Mutational analysis of a minibinder against a Flavobacteriaceae HMA domain-containing protein

Target sequence: MKAIAQLDHLKSDEDKRIITRNLSRILNVRILDIDLENQIIFFLYANPLTFQQVKQELWRIGYPIKFCKYPTAQNPYVHHHVTDNYEVA

Starting binder sequence: SRERRRFRRTLRRLRRLARRARRAGNPQLADQIENLANNIAQDGAELIAAIEAGEDARQQFAYTLAFLEMSFNFMRQMYRAWRRSQ

This is the structural model for those sequences.
Amino acid sequence: MKAIAQLDHLKSDEDKRIITRNLSRILNVRILDIDLENQIIFFLYANPLTFQQVKQELWRIGYPIKFCKYPTAQNPYVHHHVTDNYEVA
Amino acid sequence: SRERRRFRRTLRRLRRLARRARRAGNPQLADQIENLANNIAQDGAELIAAIEAGEDARQQFAYTLAFLEMSFNFMRQMYRAWRRSQ
């Protein structure tokens, strides 16, 4: 399952490193991309309980989710990033 | 609204599933479902308040509703899998 979340306080490469380090400790989560220009994180999560862990950790480390998309039925060609073409399977 | 009624209905179903899991002897699953329901309910309430205050939050509420529906289906599948293993 894929999430596209806008984060508060995401401004620099240091923020990317902090987020990456802390989220790497959560099982069954994979960061696809962190877009500093738009303040967006793209990630895969196994289930809604894993999503809650990511949300709580982002809040704890100072990067709370402001908005989030949860793809249900979507066209994969709406927005292309290198990481968006990673193989869904 | 139609979306708000669907949100309340699905949230009620999710909380009922937690009660069912607890009565069937799985309090750990019941707690997981309750925590998930409470988190989504808080998100929904904040978005409803934002919409009522005139903020442009209808799309985010629709995403939150979709997440709630997915969450219900997932937790129902977990409950059913656990029941089959008893």

The site on the target, an HMA domain-containing protein, centred on a helix bearing Pro48, Leu49, Phe51, Gln52 and Lys55, and extended to Met1, Phe67, Lys69 and Tyr70. The 86-residue binder met it with helices 2 and 3. Every structure and outcome here was computed, and none was measured. Each trial mutated the best binder so far, called the template, and was compared with it.

1. D43Q with F67P was predicted to diminish binding sharply. Binder Asp43 had formed a salt bridge with target Lys55, and binder Phe67 had rested against target Pro48, Phe51 and Tyr70. The variant could not be placed reliably. Glutamine lacks the charge, and proline both removes the aromatic ring and tends to break helices, so either could have contributed. The template was unchanged.

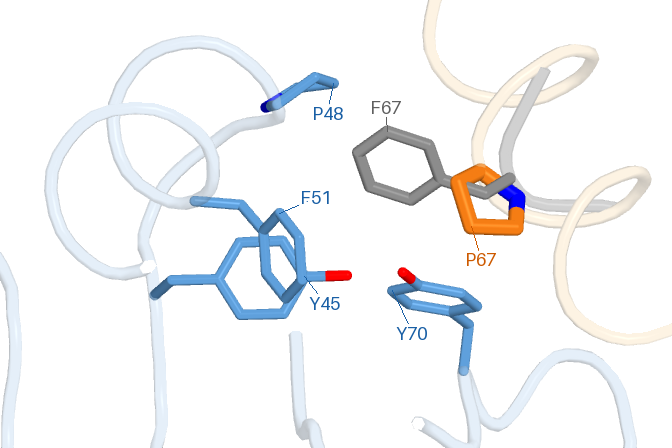
F67P laid onto the template's pose near target Pro48, Phe51 and Tyr70, with the old side chain gray, the new one orange and target residues blue. Dashes in these pictures mark polar contacts in a single prediction; the text counts only contacts that most of the models share.

2. Q60R with M70L underperformed in silico and was dropped. Binder Arg60 lay against target Phe67 as glutamine had, while binder Leu70 kept methionine's contact with target Met1 and also reached Pro48. The binder shifted, and the contacts did not reveal which mutation was responsible for the decline.

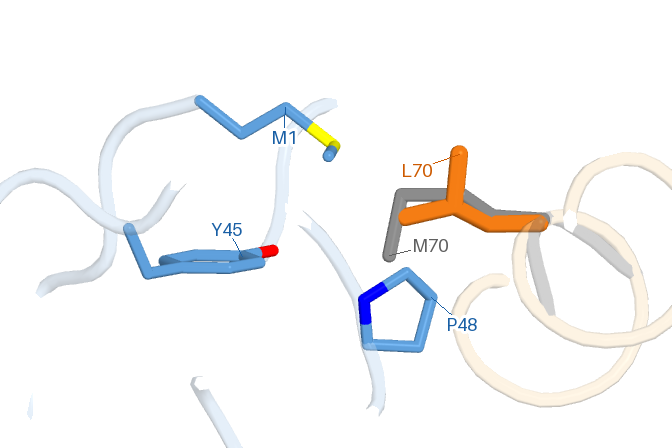
M70L beside target Met1, Tyr45 and Pro48.

3. Q32I with F74Y made little predicted difference, so the template stayed. Binder Ile32 still touched target Leu49, and binder Tyr74 covered target Asn47, Pro48 and Leu49 as phenylalanine had. Preserving the ring may explain the tolerance, although the pose moved and binder Leu36 lost target Pro48.

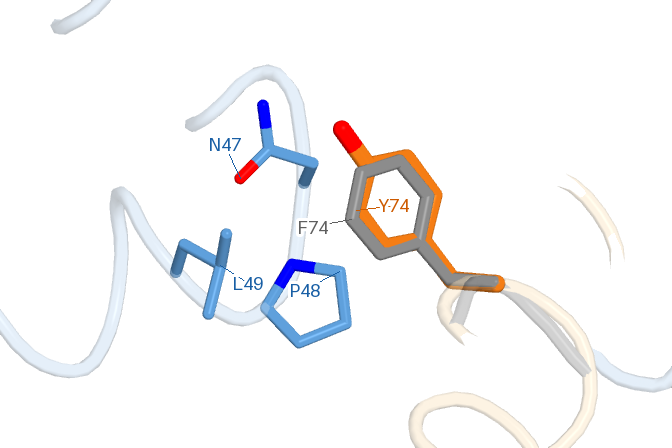
F74Y beside target Asn47, Pro48 and Leu49.

4. The predicted effect of N39S was neutral, and it was not retained. Binder Asn39 had hydrogen-bonded to target Lys55; in an altered pose, serine bonded to both Lys55 and Gln52. The extra bond brought no evident benefit, perhaps because such groups bond just as readily to water.

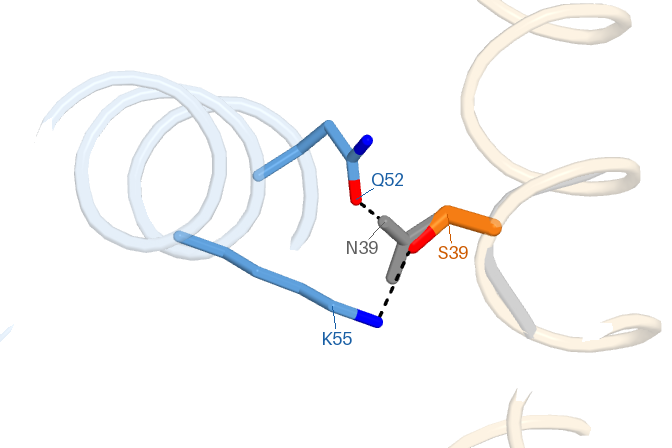
N39S beside target Gln52 and Lys55.

5. F67Y was expected to hurt and was discarded. Binder Tyr67 kept the ring's contacts with target Pro48, Phe51 and Tyr70 and added a hydrogen bond to the Pro48 backbone, but the binder moved. Fitting a hydroxyl into this largely nonpolar patch may have cost more than the bond returned.

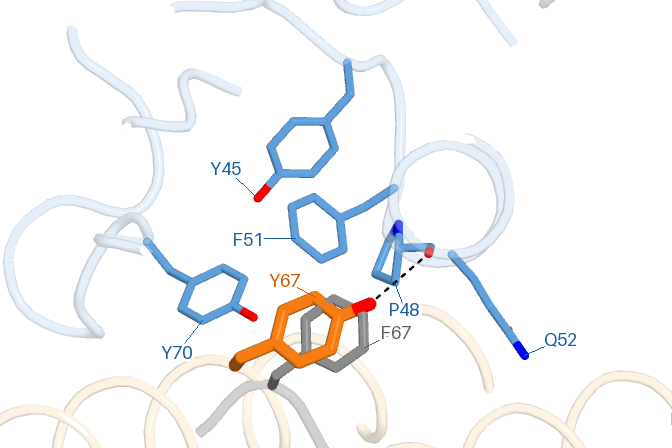
F67Y among target Pro48, Phe51, Gln52 and Tyr70.

6. D43S performed about as well as the template in silico and did not replace it. The salt bridge from binder Asp43 to target Lys55 became a serine hydrogen bond, with some repositioning. In this template, a neutral partner for the lysine appeared sufficient.

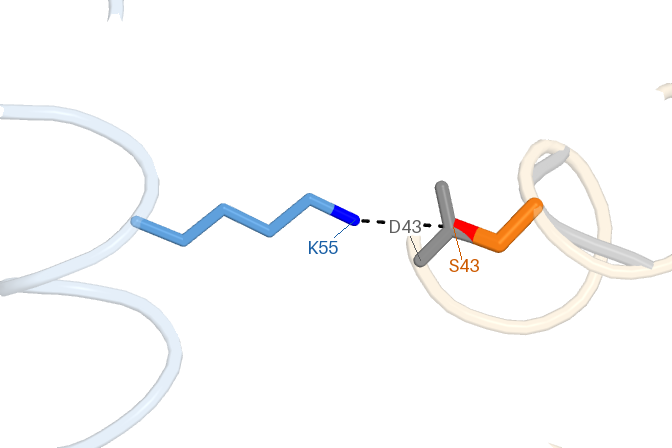
D43S beside target Lys55.

7. For Q60E the predicted effect was negative, and the template was kept. Binder Glu60 touched target Phe67 as glutamine had, in a shifted pose. Since the two side chains are nearly the same shape, the likely cost was placing a charge against a nonpolar ring.

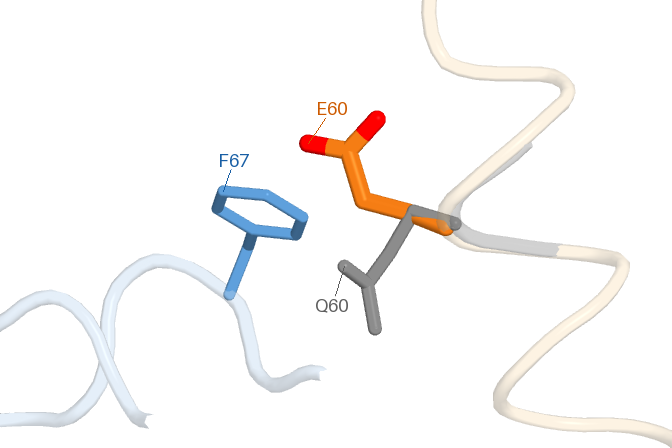
Q60E beside target Phe67.

8. N39M with M70V was predicted to boost binding, and the pair entered the template. Binder Met39 gave up asparagine's hydrogen bond to target Lys55 and instead lay along target Phe51, Gln52 and Lys55. Binder Val70 still met target Met1, and as the pose adjusted, binder Met78 reached target Leu49. Methionine plausibly suited the ring and the aliphatic stems around it, but neither mutation was tested alone.

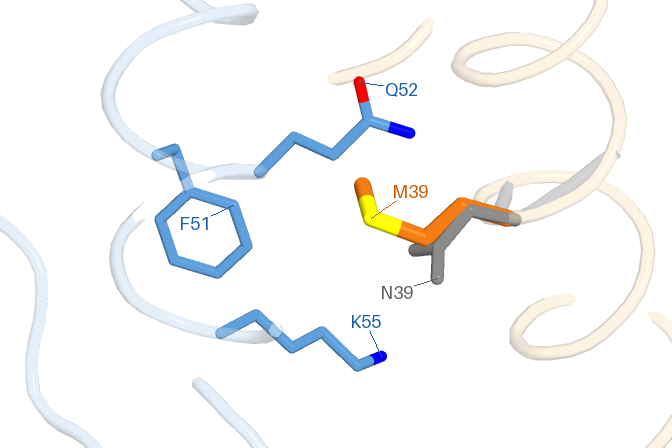
N39M beside target Phe51, Gln52 and Lys55.

9. A62W with Y63I was expected to hurt, and neither was kept. Binder Ala62 had no consistent partner, whereas tryptophan reached Tyr86 in the target's tail. Binder Ile63 retained target Tyr70 but lost tyrosine's contact with Lys69, and the shifted binder's Val70 left target Met1. The new peripheral contact may not have offset these losses.

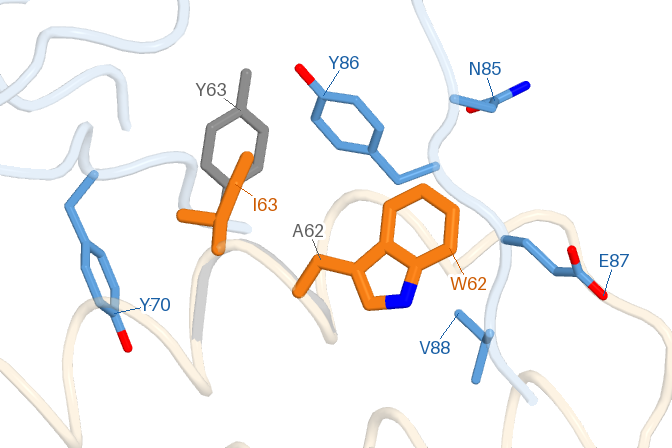
Y63I and A62W with target Tyr70 and the stretch from Asn85 to Val88.

10. R6I left predicted binding about the same and was not adopted. Binder Arg6, on helix 1, had no lasting target contact, and isoleucine only grazed target His79 and Thr83. The pose changed and binder Leu36 gained target Leu49, but position 6 seemed too peripheral to matter.

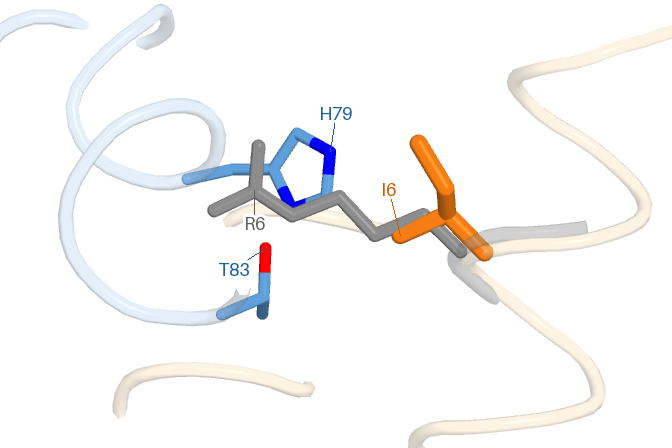
R6I near target His79 and Thr83.

11. E3L with L65F underperformed badly in silico and was rejected. Binder Glu3 had brushed target Tyr86, while Leu3 had no regular partner, nor did binder position 65 before or after. The pose shifted, but the contacts did not explain so large a decline. A disturbance of the binder's own fold was one possibility.

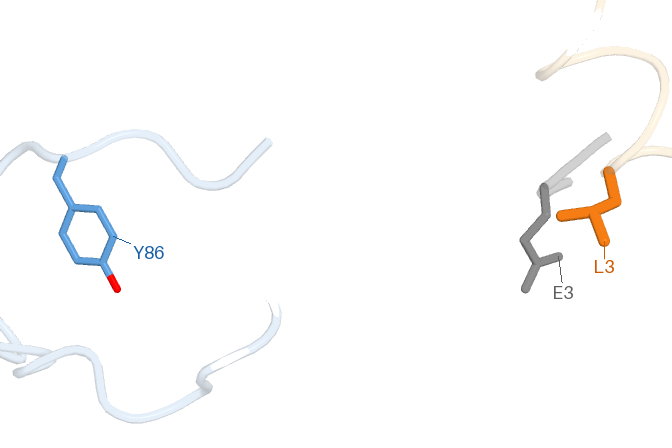
E3L near target Tyr86.

12. Q60I outperformed the template in silico and was carried forward. Binder Gln60 had touched only target Phe67, whereas isoleucine packed against both Phe67 and Lys69. A nonpolar side chain probably suited the ring and the lysine's hydrocarbon stem, consistent with the poorer results for glutamate and, in a paired trial, arginine.

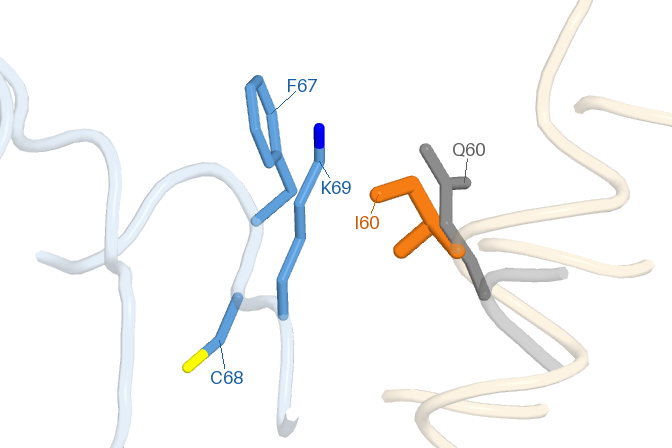
Q60I beside target Phe67, Cys68 and Lys69.

13. The predicted effect of L36E was strongly negative, leaving the template as it was. Binder Leu36 had sat against target Pro48 and Gln52, and with glutamate no dependable complex emerged. Burying a carboxylate beside proline, in place of a hydrophobic contact, was the likely cause.

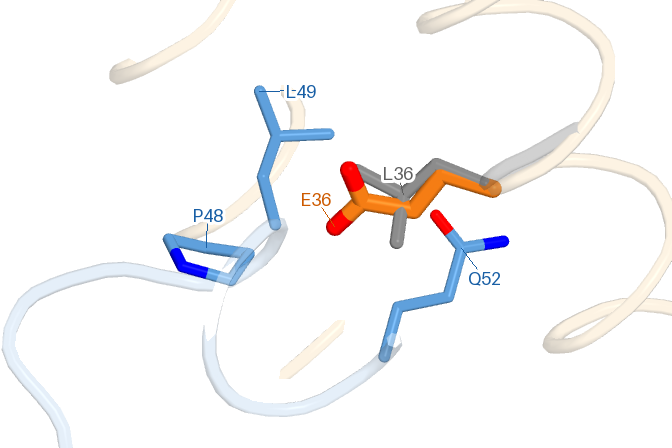
L36E laid onto the template's pose near target Pro48, Leu49 and Gln52.

14. D43S, applied to the current template, was predicted to diminish binding greatly and was dropped. Binder Ser43 again replaced the salt bridge to target Lys55 with a hydrogen bond, but the pose moved and binder Tyr63 lost its packing on target Gln74. The mutation had been neutral in trial 6, when binder Asn39 also bonded to Lys55. With Met39 there, the lysine may have depended more on Asp43, though positions 60 and 70 had also changed.

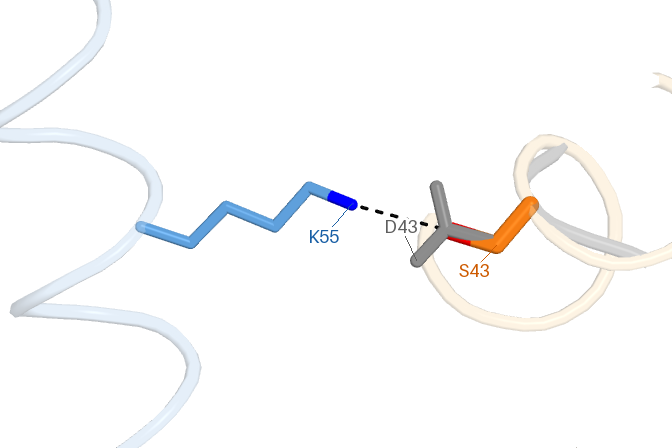
D43S beside target Lys55.

15. F67N was expected to hurt severely and was not kept. In this template, binder Phe67 spanned target Tyr45, Pro48, Phe51 and Tyr70, of which asparagine reached only Tyr70. As the binder shifted, its Ile60 lost target Lys69, and its Tyr63 traded target Tyr70 and Gln74 for Thr72. The ring apparently both filled the patch and held its neighbours in place.

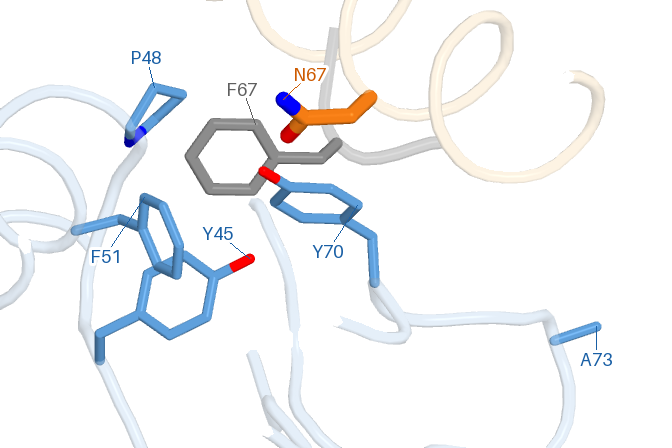
F67N among target Tyr45, Pro48, Phe51 and Tyr70.

16. M39E with Y63V underperformed by a wide margin in silico, and the template stood. Binder Met39 had covered target Phe51, Gln52 and Lys55, while binder Tyr63 had packed on target Lys69, Tyr70 and Gln74 and hydrogen-bonded to the last. No credible pose was obtained. A charge beside Phe51 and the much shorter valine were both plausible causes.

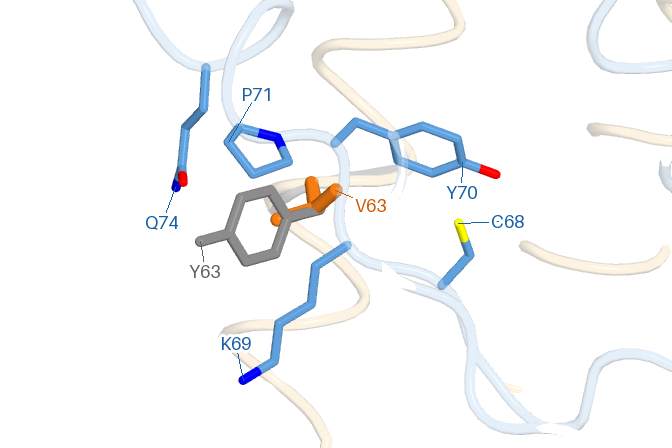
Y63V laid onto the template's pose near target Lys69, Tyr70 and Gln74.

17. Y63W was predicted to diminish binding and was set aside. Binder Trp63 kept target Lys69 and Tyr70 but lost tyrosine's packing and hydrogen bond with Gln74. In the shifted pose, binder Ile60 left target Lys69 and binder Val70 left target Ala73. Tyrosine's shape and hydroxyl therefore seemed to matter beyond its aromatic character.

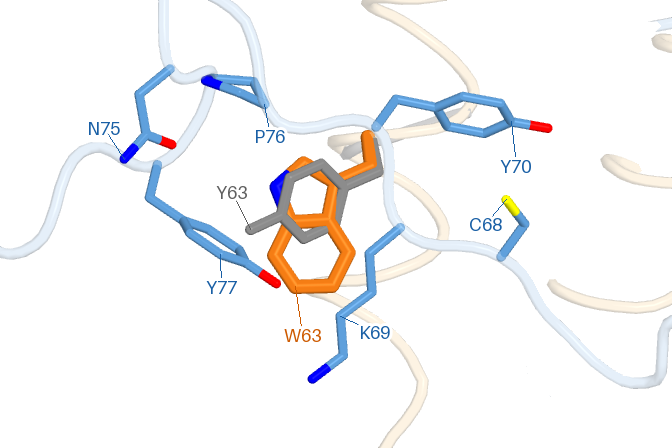
Y63W beside target Cys68, Lys69 and Tyr70.

18. F74Q had a large negative predicted effect and was discarded. Binder Phe74 had covered target Asn47, Pro48 and Leu49, whereas glutamine touched only Pro48. The binder moved, and although its Leu36 gained target Leu49, its Ile60, Tyr63 and Val70 lost target Lys69, Gln74 and Ala73, respectively. Given the tolerance of tyrosine in trial 3, a broad ring appeared important here.

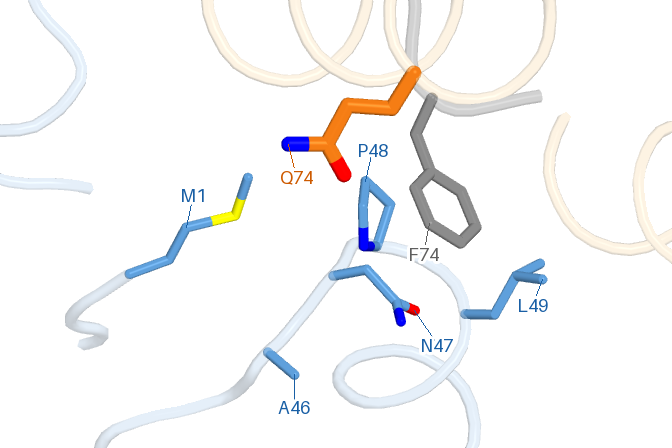
F74Q beside target Asn47, Pro48 and Leu49.

19. Q59I with F67N was expected to hurt substantially and was not adopted. Binder Gln59 had no stable partner, and isoleucine reached target Tyr86. Binder Asn67 again kept only target Tyr70 from the ring's patch. With the pose displaced, binder Tyr63 exchanged target Gln74 for Thr72, and binder Val70 lost target Ala73. F67N alone had been very damaging, and the added tail contact did not rescue it.

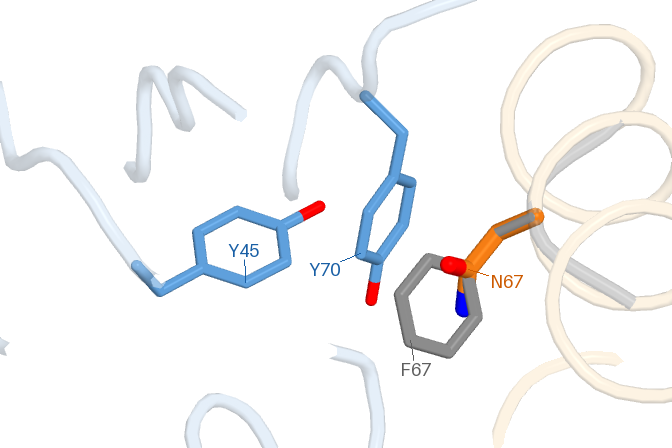
F67N beside target Tyr45 and Tyr70.

The best design came from trial 12 and carried N39M, Q60I and M70V. It far outperformed the starting binder in silico, and its interface was predicted with confidence.

Final binder sequence: SRERRRFRRTLRRLRRLARRARRAGNPQLADQIENLANMIAQDGAELIAAIEAGEDARQIFAYTLAFLEVSFNFMRQMYRAWRRSQ

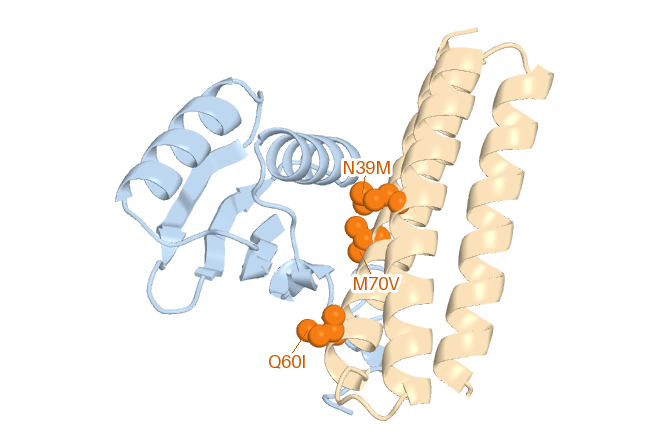
The final complex, with the target pale blue, the binder pale orange and side chains that differ from the start as orange spheres.

Overall, the predictions favored a hydrophobic binder face over target Pro48, Leu49 and Phe51. Binder Phe67, Phe74 and Leu36 appeared to carry it, with Met75 and Met78 also covering Leu49. Position 67 favored phenylalanine even over tyrosine, position 74 an aromatic ring, and position 36 leucine over a charged side chain.

Around this core, the predictions favored binder Ile60 against target Phe67 and Lys69, and binder Tyr63 against target Lys69, Tyr70 and Gln74. Binder Met39 and Val70 were favored as a pair, and in the improved template binder Asp43 appeared necessary as a charged partner for target Lys55.

The predictions disfavored charge at binder positions 36 and 60, polar replacements for the rings at 67 and 74, and substitution of Tyr63. Extra hydrogen bonds and contacts with the target's tail brought no evident gain, and a mutation tolerated in one template was not necessarily tolerated in another.